# Reshaping a nanobody against an XRE-family helix-turn-helix domain

Target sequence: MPQLRDISAIAILASNVRRYRIAKNLSQEALANHAGIEYSQVSRIERELLNTSISVVFALARALEVEPSKLLEK

Starting nanobody: QWQLVESGGGLVQAGGSLRLSCTASGFISRISYSGWYRQTAGNEREWVAFINSRGETDYADSVKGRFTISRDNAKNTVYLQMNSLKPEDTAVYYCATIFVGLGFNISWGQGTPVTVSS

Modelled complex:
Amino acid sequence: MPQLRDISAIAILASNVRRYRIAKNLSQEALANHAGIEYSQVSRIERELLNTSISVVFALARALEVEPSKLLEK
Amino acid sequence: QWQLVESGGGLVQAGGSLRLSCTASGFISRISYSGWYRQTAGNEREWVAFINSRGETDYADSVKGRFTISRDNAKNTVYLQMNSLKPEDTAVYYCATIFVGLGFNISWGQGTPVTVSS
């Protein structure tokens, strides 16, 4: 089964997660705790290594107190 | 204003090796993220390999252990070393690149055909 992986989408998410996280003065570990996901998921997302689920995107948005659309904006 | 030029494709017997190159030329910033995709007739492009700006890599399950992506920042080039090639690796291979400071738009190469004969 072919694996779907859009490097542009992954890069956009990584950039926005990092930007909003730093704006809130949160470590990657703190963000992971707030979002209810593992530290390694936040680290891999910001390093463009993880093709993550829509559920994780929404969990990050809630933890960062932004609309999910803000994490997907170019 | 810039081009991605793929090379290194061709015909090879099963079990053989090929090294693909993808070079950014012209007036362009450095490669940030890059990947290789492949496409067979009648199918959508399939992701093969990825390399980030720090040199960390990931691979599709079908190629792990056989393919290695690497980069040479001085030459603005990304490589795909393909070993232990199988007939099912036959495809047109495309590089896909995002450049530093040019937003998140993917730049695609023209494709380089690879044929693996039994």
């Amino acid at each position: 089964m072919p694996q779907l992986r859009d490097i542009s989408a992954i890069a956009i998410l990584a950039s926005n997660v990092r930007r909003y996280r730093i704006a809130k003065n949160l470590s990657q570990e703190a963000l992971a705790n707030h979002a209810g996901i593992e530290y390694s998921q936040v680290s891999r997302i910001e390093r463009e290594l993880l093709n993550t689920s829509i559920s994780v995107v929404f969990a990050l948005a809630r933890a960062l107190e932004v609309e999910p659309s803000k994490l997907l904006e170019k | 204003q810039w081009q991605l030029v793929e090379s290194g494709g061709g015909l090879v017997q099963a079990g053989g090796s090929l090294r693909l190159s993808c070079t950014a030329s012209g007036f362009i910033s450095r490669i940030s993220y890059s990947g290789w995709y492949r496409q067979t007739a009648g199918n959508e492009r399939e992701w093969v390999a990825f390399i980030n700006s720090r040199g960390e890599t990931d691979y599709a399950d079908s190629v792990k252990g056989r393919f290695t992506i690497s980069r040479d920042n001085a030459k603005n080039t990304v490589y795909l070393q393909m070993n232990s090639l199988k007939p099912e690796d036959t495809a047109v291979y495309y590089c896909a690149t995002i450049f530093v400071g040019l937003g998140f738009n993917i730049s695609w190469g023209q494709g380089t055909p690879v044929t693996v004969s039994s």

The target is the XRE-family helix-turn-helix domain of a DNA-binding transcriptional regulator from Mucilaginibacter. Its site combines a helical patch (I7, S8, A11, I12, S15), a partly charged stretch (R47, E48, L49), the N-terminal loop and the terminal K74. The nanobody meets it with all three CDR loops and part of its framework.

Structures and outcomes here all come from computation, with nothing measured in an assay. Numbering runs sequentially along each chain, and residues below are the binder's unless marked as the target's. Each step is compared with the current lead, initially the starting nanobody.

## 1. What happens with E56V and A96F?

Predicted binding is reduced. In CDR2, E56 forms a salt bridge with target R47 and rests against target L49, while A96 in CDR3 just grazes target I7. The variant cannot be placed reliably, but lost charge at 56 or crowding at 96 could be responsible.

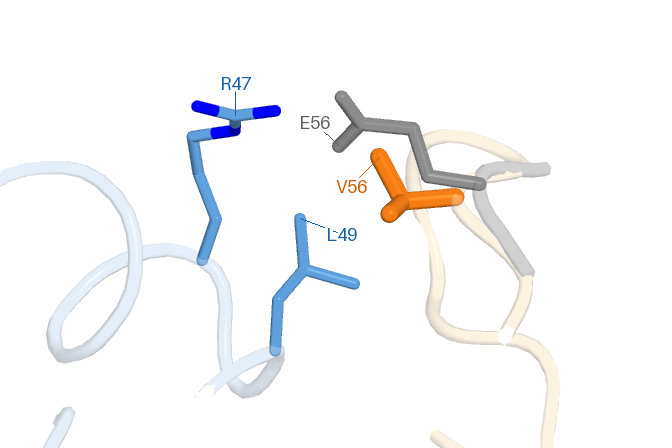
E56V overlaid on the earlier pose, with the old side chain gray, the new one orange, and target R47 and L49 blue. Only one of the repeated predictions is pictured each time, with dashes for its possible hydrogen bonds; the text counts only contacts that most of the models share.

## 2. How do Y33D and I106L fare?

The pair scores below the current lead. Y33 in CDR1 lies against target A11 and E48, and I106 in CDR3 against target I7 and S8. The new contacts are uncertain, though an aspartate near target E48 may be repelled.

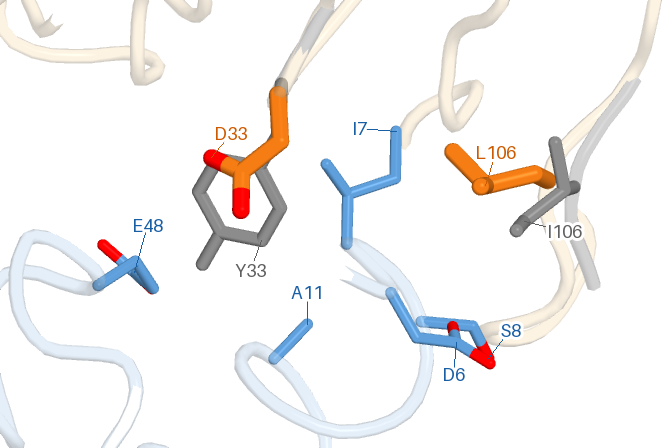
Y33D and I106L on the earlier pose, near target I7, S8, A11 and E48.

## 3. What do two acids, N105D and I106E, do in CDR3?

Predicted binding is essentially unchanged, and the starting design stays. N105 hydrogen-bonds to target K74, which might welcome an acid, whereas glutamate seems less suited than I106 to target I7. The effects could cancel, but there is no dependable structure to show it.

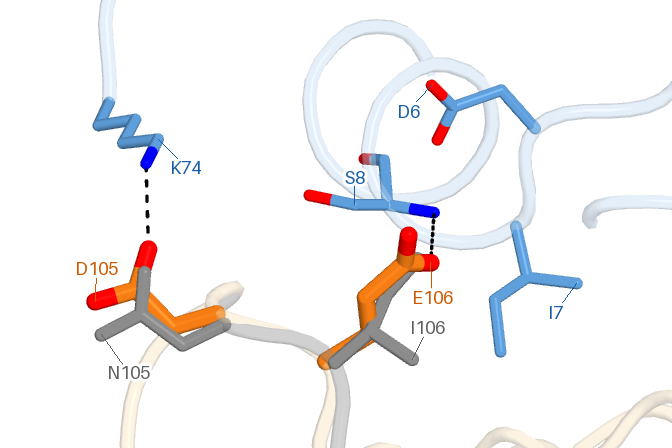
N105D and I106E with target D6, I7, S8 and K74.

## 4. What about Y33H, N52E, E56V and F104W together?

Computed binding goes down. N52 in CDR2 hydrogen-bonds to the backbone of target R47, and F104 in CDR3 covers target A11, I12 and S15. Tryptophan may fit that patch poorly, but the set also replaces Y33 and removes the E56 charge. With the pose unresolved, no single cause stands out.

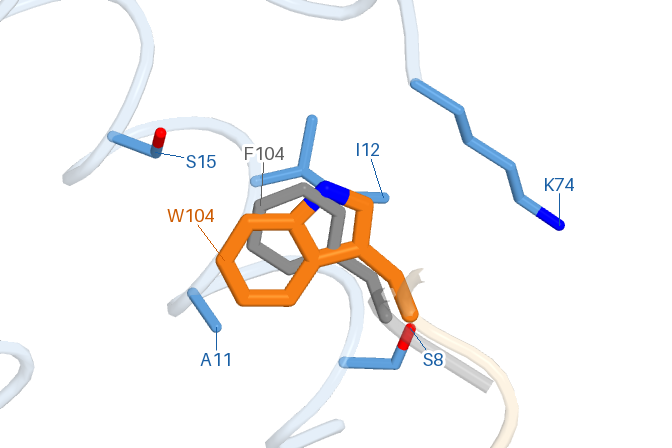
F104W with target S8, A11, I12, S15 and K74.

## 5. What does E56Y do alone?

It is expected to hurt. Tyrosine could in principle still lean on target L49, but it cannot replace glutamate's salt bridge to target R47. Its placement is unclear, yet the result suggests that the negative charge matters, consistent with both sets containing E56V.

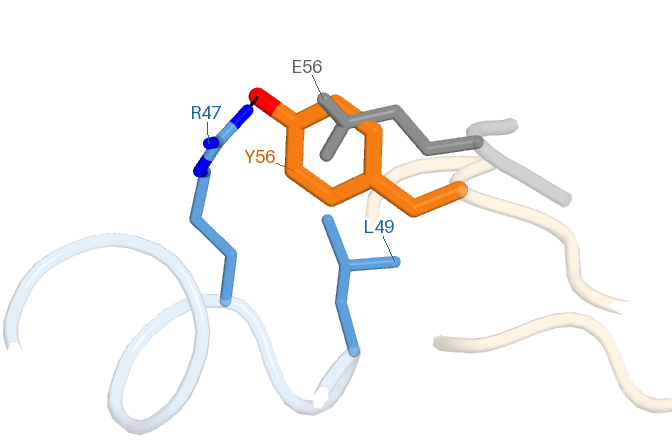
E56Y beside target R47 and L49.

## 6. Where do A96R and N105Q take the design?

Predicted affinity decreases. Arginine puts a long, charged side chain where alanine only brushes the nonpolar target I7, and glutamine lengthens the amide that bonds to target K74. No trustworthy pose emerges, although limited room at 96 would fit both this result and step 1.

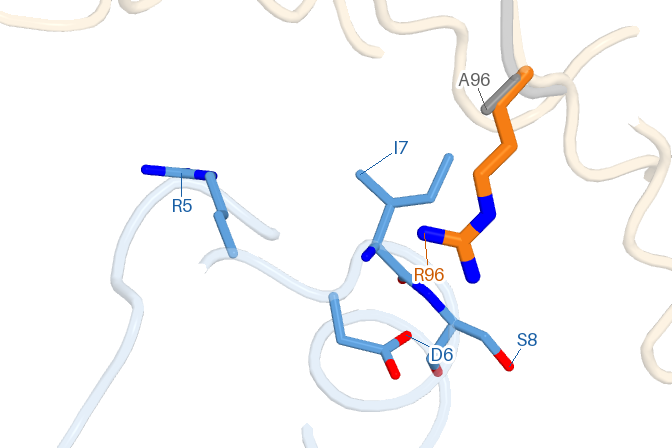
A96R on the earlier pose, near target R5, D6, I7 and S8.

## 7. How does CDR2 respond to F50K and R54Y?

This variant scores below the current lead. F50 contacts target I7 and E48, while R54 sits against the similarly charged target R47. Losing the ring at 50 may outweigh any relief from repulsion, though the new arrangement is unknown.

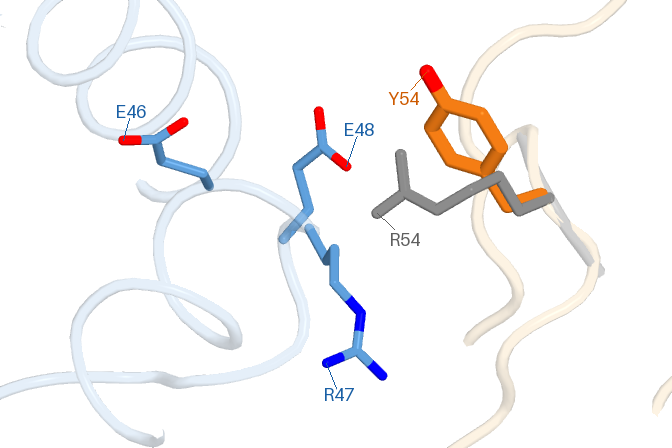
R54Y on the earlier pose, near target E46, R47 and E48.

## 8. What comes of R30S, S34A, G103N and I106V?

Predicted binding is improved, and all four are carried forward. In CDR1, position 30 makes no lasting contact before or after, but A34 now grazes target I7, which the unchanged Y33 also reaches. In CDR3, N103 gains a contact with target K74, and V106 keeps those with target I7 and S8. A closer fit is plausible, though no substitution can be credited alone.

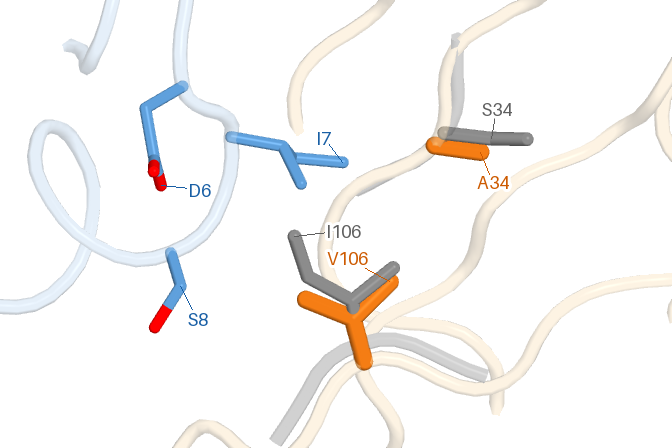
I106V and S34A with target D6, I7 and S8.

## 9. What is the effect of G35M, N52Q, E56L and F104S?

Computed binding goes down sharply, leaving no reliable pose. Methionine adds bulk in CDR1 where glycine skims target I7. Q52 alters the reach of one link to target R47, L56 cannot form the other, and S104 gives up the ring covering the target helix. Any of these could contribute.

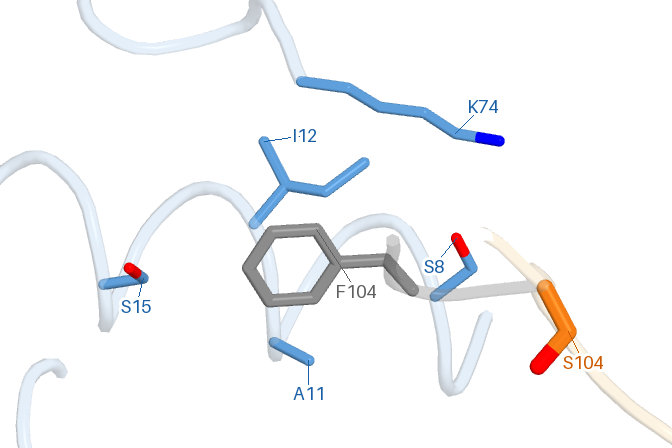
F104S on the earlier pose, near target S8, A11, I12, S15 and K74.

## 10. How do F50Y, R54G, I98V and F104Y compare?

Together they are expected to hurt. F50 and CDR3's I98 both touch target I7, F104 lies on the same helix, and R54 is near target R18 and R47. Added hydroxyls and a shorter side chain at 98 may spoil nonpolar packing, or glycine may loosen CDR2. The modelled complex is too uncertain to say which.

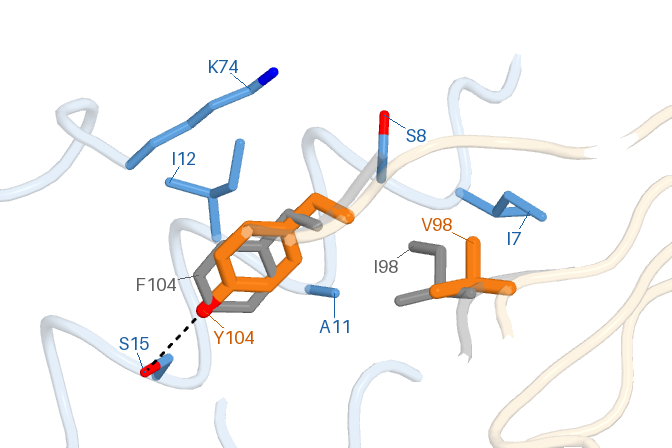
F104Y and I98V with target I7, S8, A11, I12, S15 and K74.

## 11. What follows from Y33L, A34S, N52D and S53G?

Predicted affinity decreases steeply. Y33 touches target I7, A11 and E48, A34 skims target I7, and S53 has no regular partner. The new contacts are unresolved, but one suspect is D52, whose charged side chain cannot donate asparagine's hydrogen bond to the backbone of target R47.

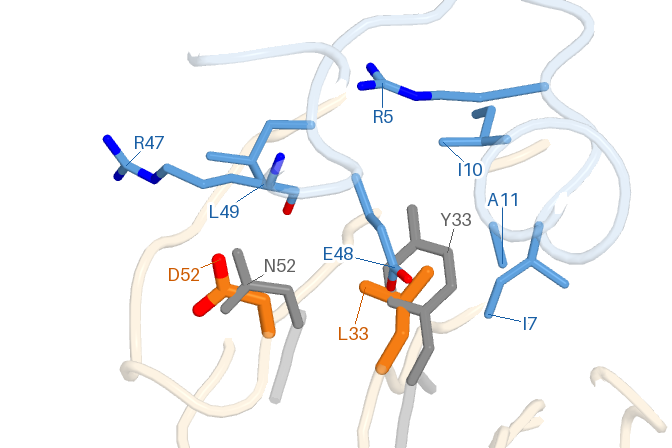
Y33L and N52D with target I7, A11, R47, E48 and L49.

## 12. What do N52R and N103Q change?

They score far below the current lead, with no settled pose. Arginine replaces a compact hydrogen-bonding group with a long cation beside target R47, and glutamine extends the residue touching target K74. Every set that replaces N52 has lost ground, hinting at a precise fit, although each includes other substitutions.

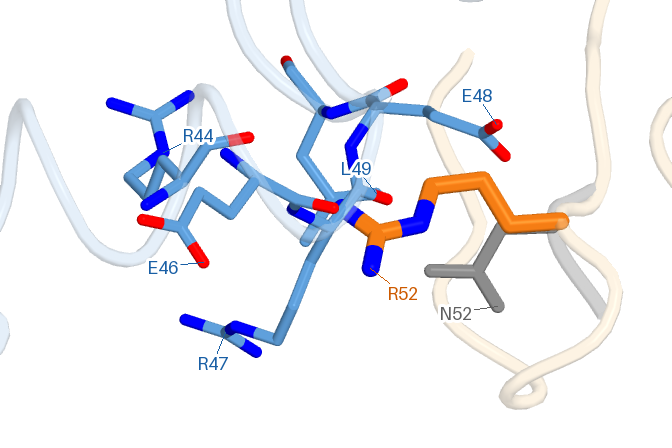
N52R on the earlier pose, near target R44, E46, R47, E48 and L49.

## 13. What does F104N do by itself?

Predicted binding is greatly reduced. F104 contacts target A11, I12, S15 and K74, and makes a backbone hydrogen bond to target S8. Asparagine cannot be positioned with confidence, but a small polar amide probably cannot cover this patch as a broad hydrophobic ring does.

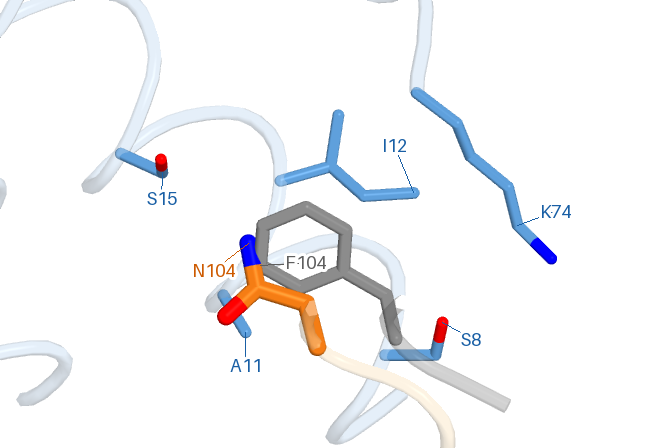
F104N with target S8, A11, I12, S15 and K74.

## 14. And L102S by itself?

Computed binding goes up, so S102 joins the current lead. Neither leucine nor serine at this CDR3 position holds a contact with the target. Elsewhere, R54 is no longer close enough to target R47 to suggest repulsion. An indirect effect is possible, but the contacts do not clearly explain the gain.

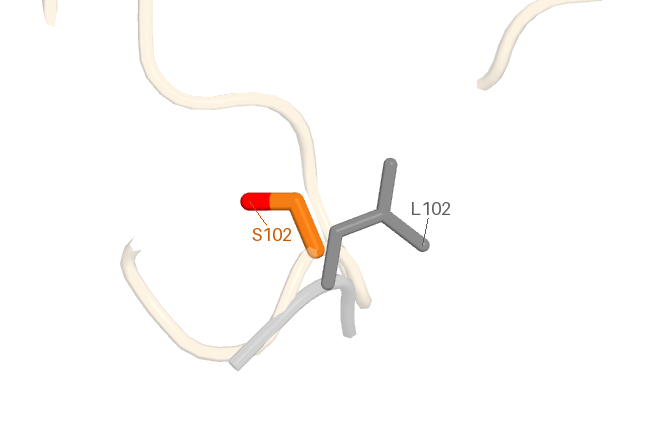
L102S, with no target residue near enough to draw.

## 15. What happens when S32R accompanies S53A?

Predicted affinity decreases. In CDR1, R32 gains a salt bridge to target E48 where serine had no stable partner, and position 53 stays out of steady contact. The contacts leave the loss unexplained, showing that a new salt bridge does not guarantee a better prediction.

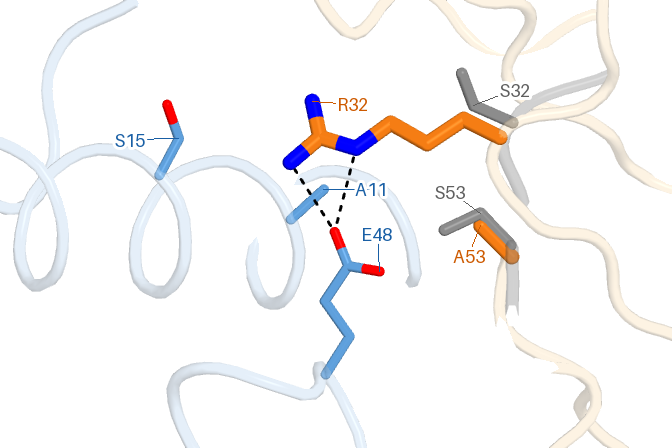
S32R and S53A with target A11, S15 and E48.

## 16. What if S32R comes with R54D?

The variant scores far below the current lead. An acid at 54 looks like a natural partner for target R47, which R54 only brushes, yet neither D54 nor R32 forms a lasting contact. F50 also loses its contact with target L49, so CDR2 may have shifted.

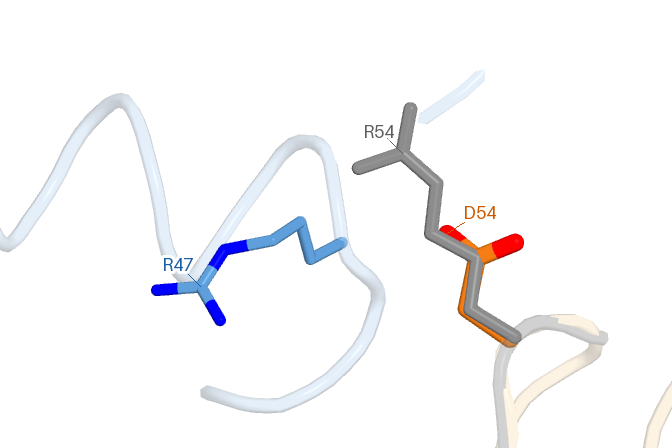
R54D with target R47.

## 17. How does S32R fare alongside Y33S?

Predicted binding is greatly improved, and both substitutions are kept. R32 forms a salt bridge with target E48. S33 gives up tyrosine's packing against target A11 and E48 but retains a hydrogen bond to that glutamate. The gain comes even though R54 again approaches target R47. The smaller serine may let arginine settle more comfortably, though Y33S is never tested alone.

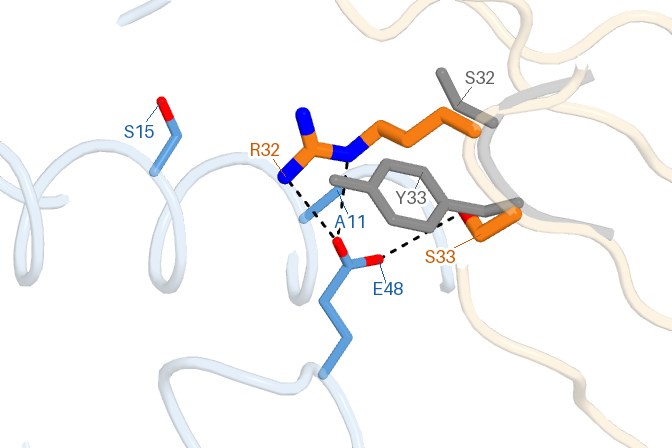
Y33S and S32R with target A11, S15 and E48.

## What this target wants from a binder

The best design comes from step 17 and scores far above the start, carrying R30S, S32R, Y33S, S34A, L102S, G103N and I106V.

Final sequence: QWQLVESGGGLVQAGGSLRLSCTASGFISSIRSAGWYRQTAGNEREWVAFINSRGETDYADSVKGRFTISRDNAKNTVYLQMNSLKPEDTAVYYCATIFVGSNFNVSWGQGTPVTVSS

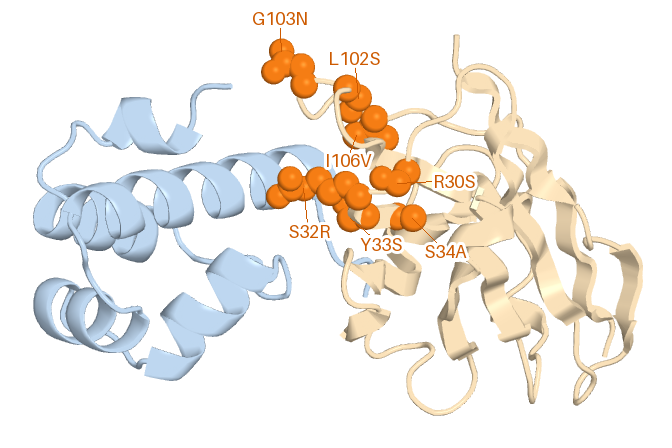
The whole final complex, with the target pale blue, the binder pale orange, and side chains that differ from the start as orange spheres.

The predictions favor hydrophobic cover for the target's helical patch: phenylalanine at 104 over target A11 and I12, with F50 and I98 against target I7. They favor complementary polar groups at the charged stretch: an acid at 56 for target R47, asparagine at 52 for its backbone, and R32 together with a small S33 for target E48.

N103 and N105 meet target K74. Y37, E46, W47, D58 and D61 hold the target's N-terminal loop in the model, though none is varied. Single substitutions give the clearest support to F104, E56 and, away from direct contact, S102.

The predictions argue against a small polar residue at 104 or losing the charge at 56. More tentatively, since these changes only come in combinations, they also argue against replacing N52 or F50, or adding bulk at 35 and 96 beside target I7.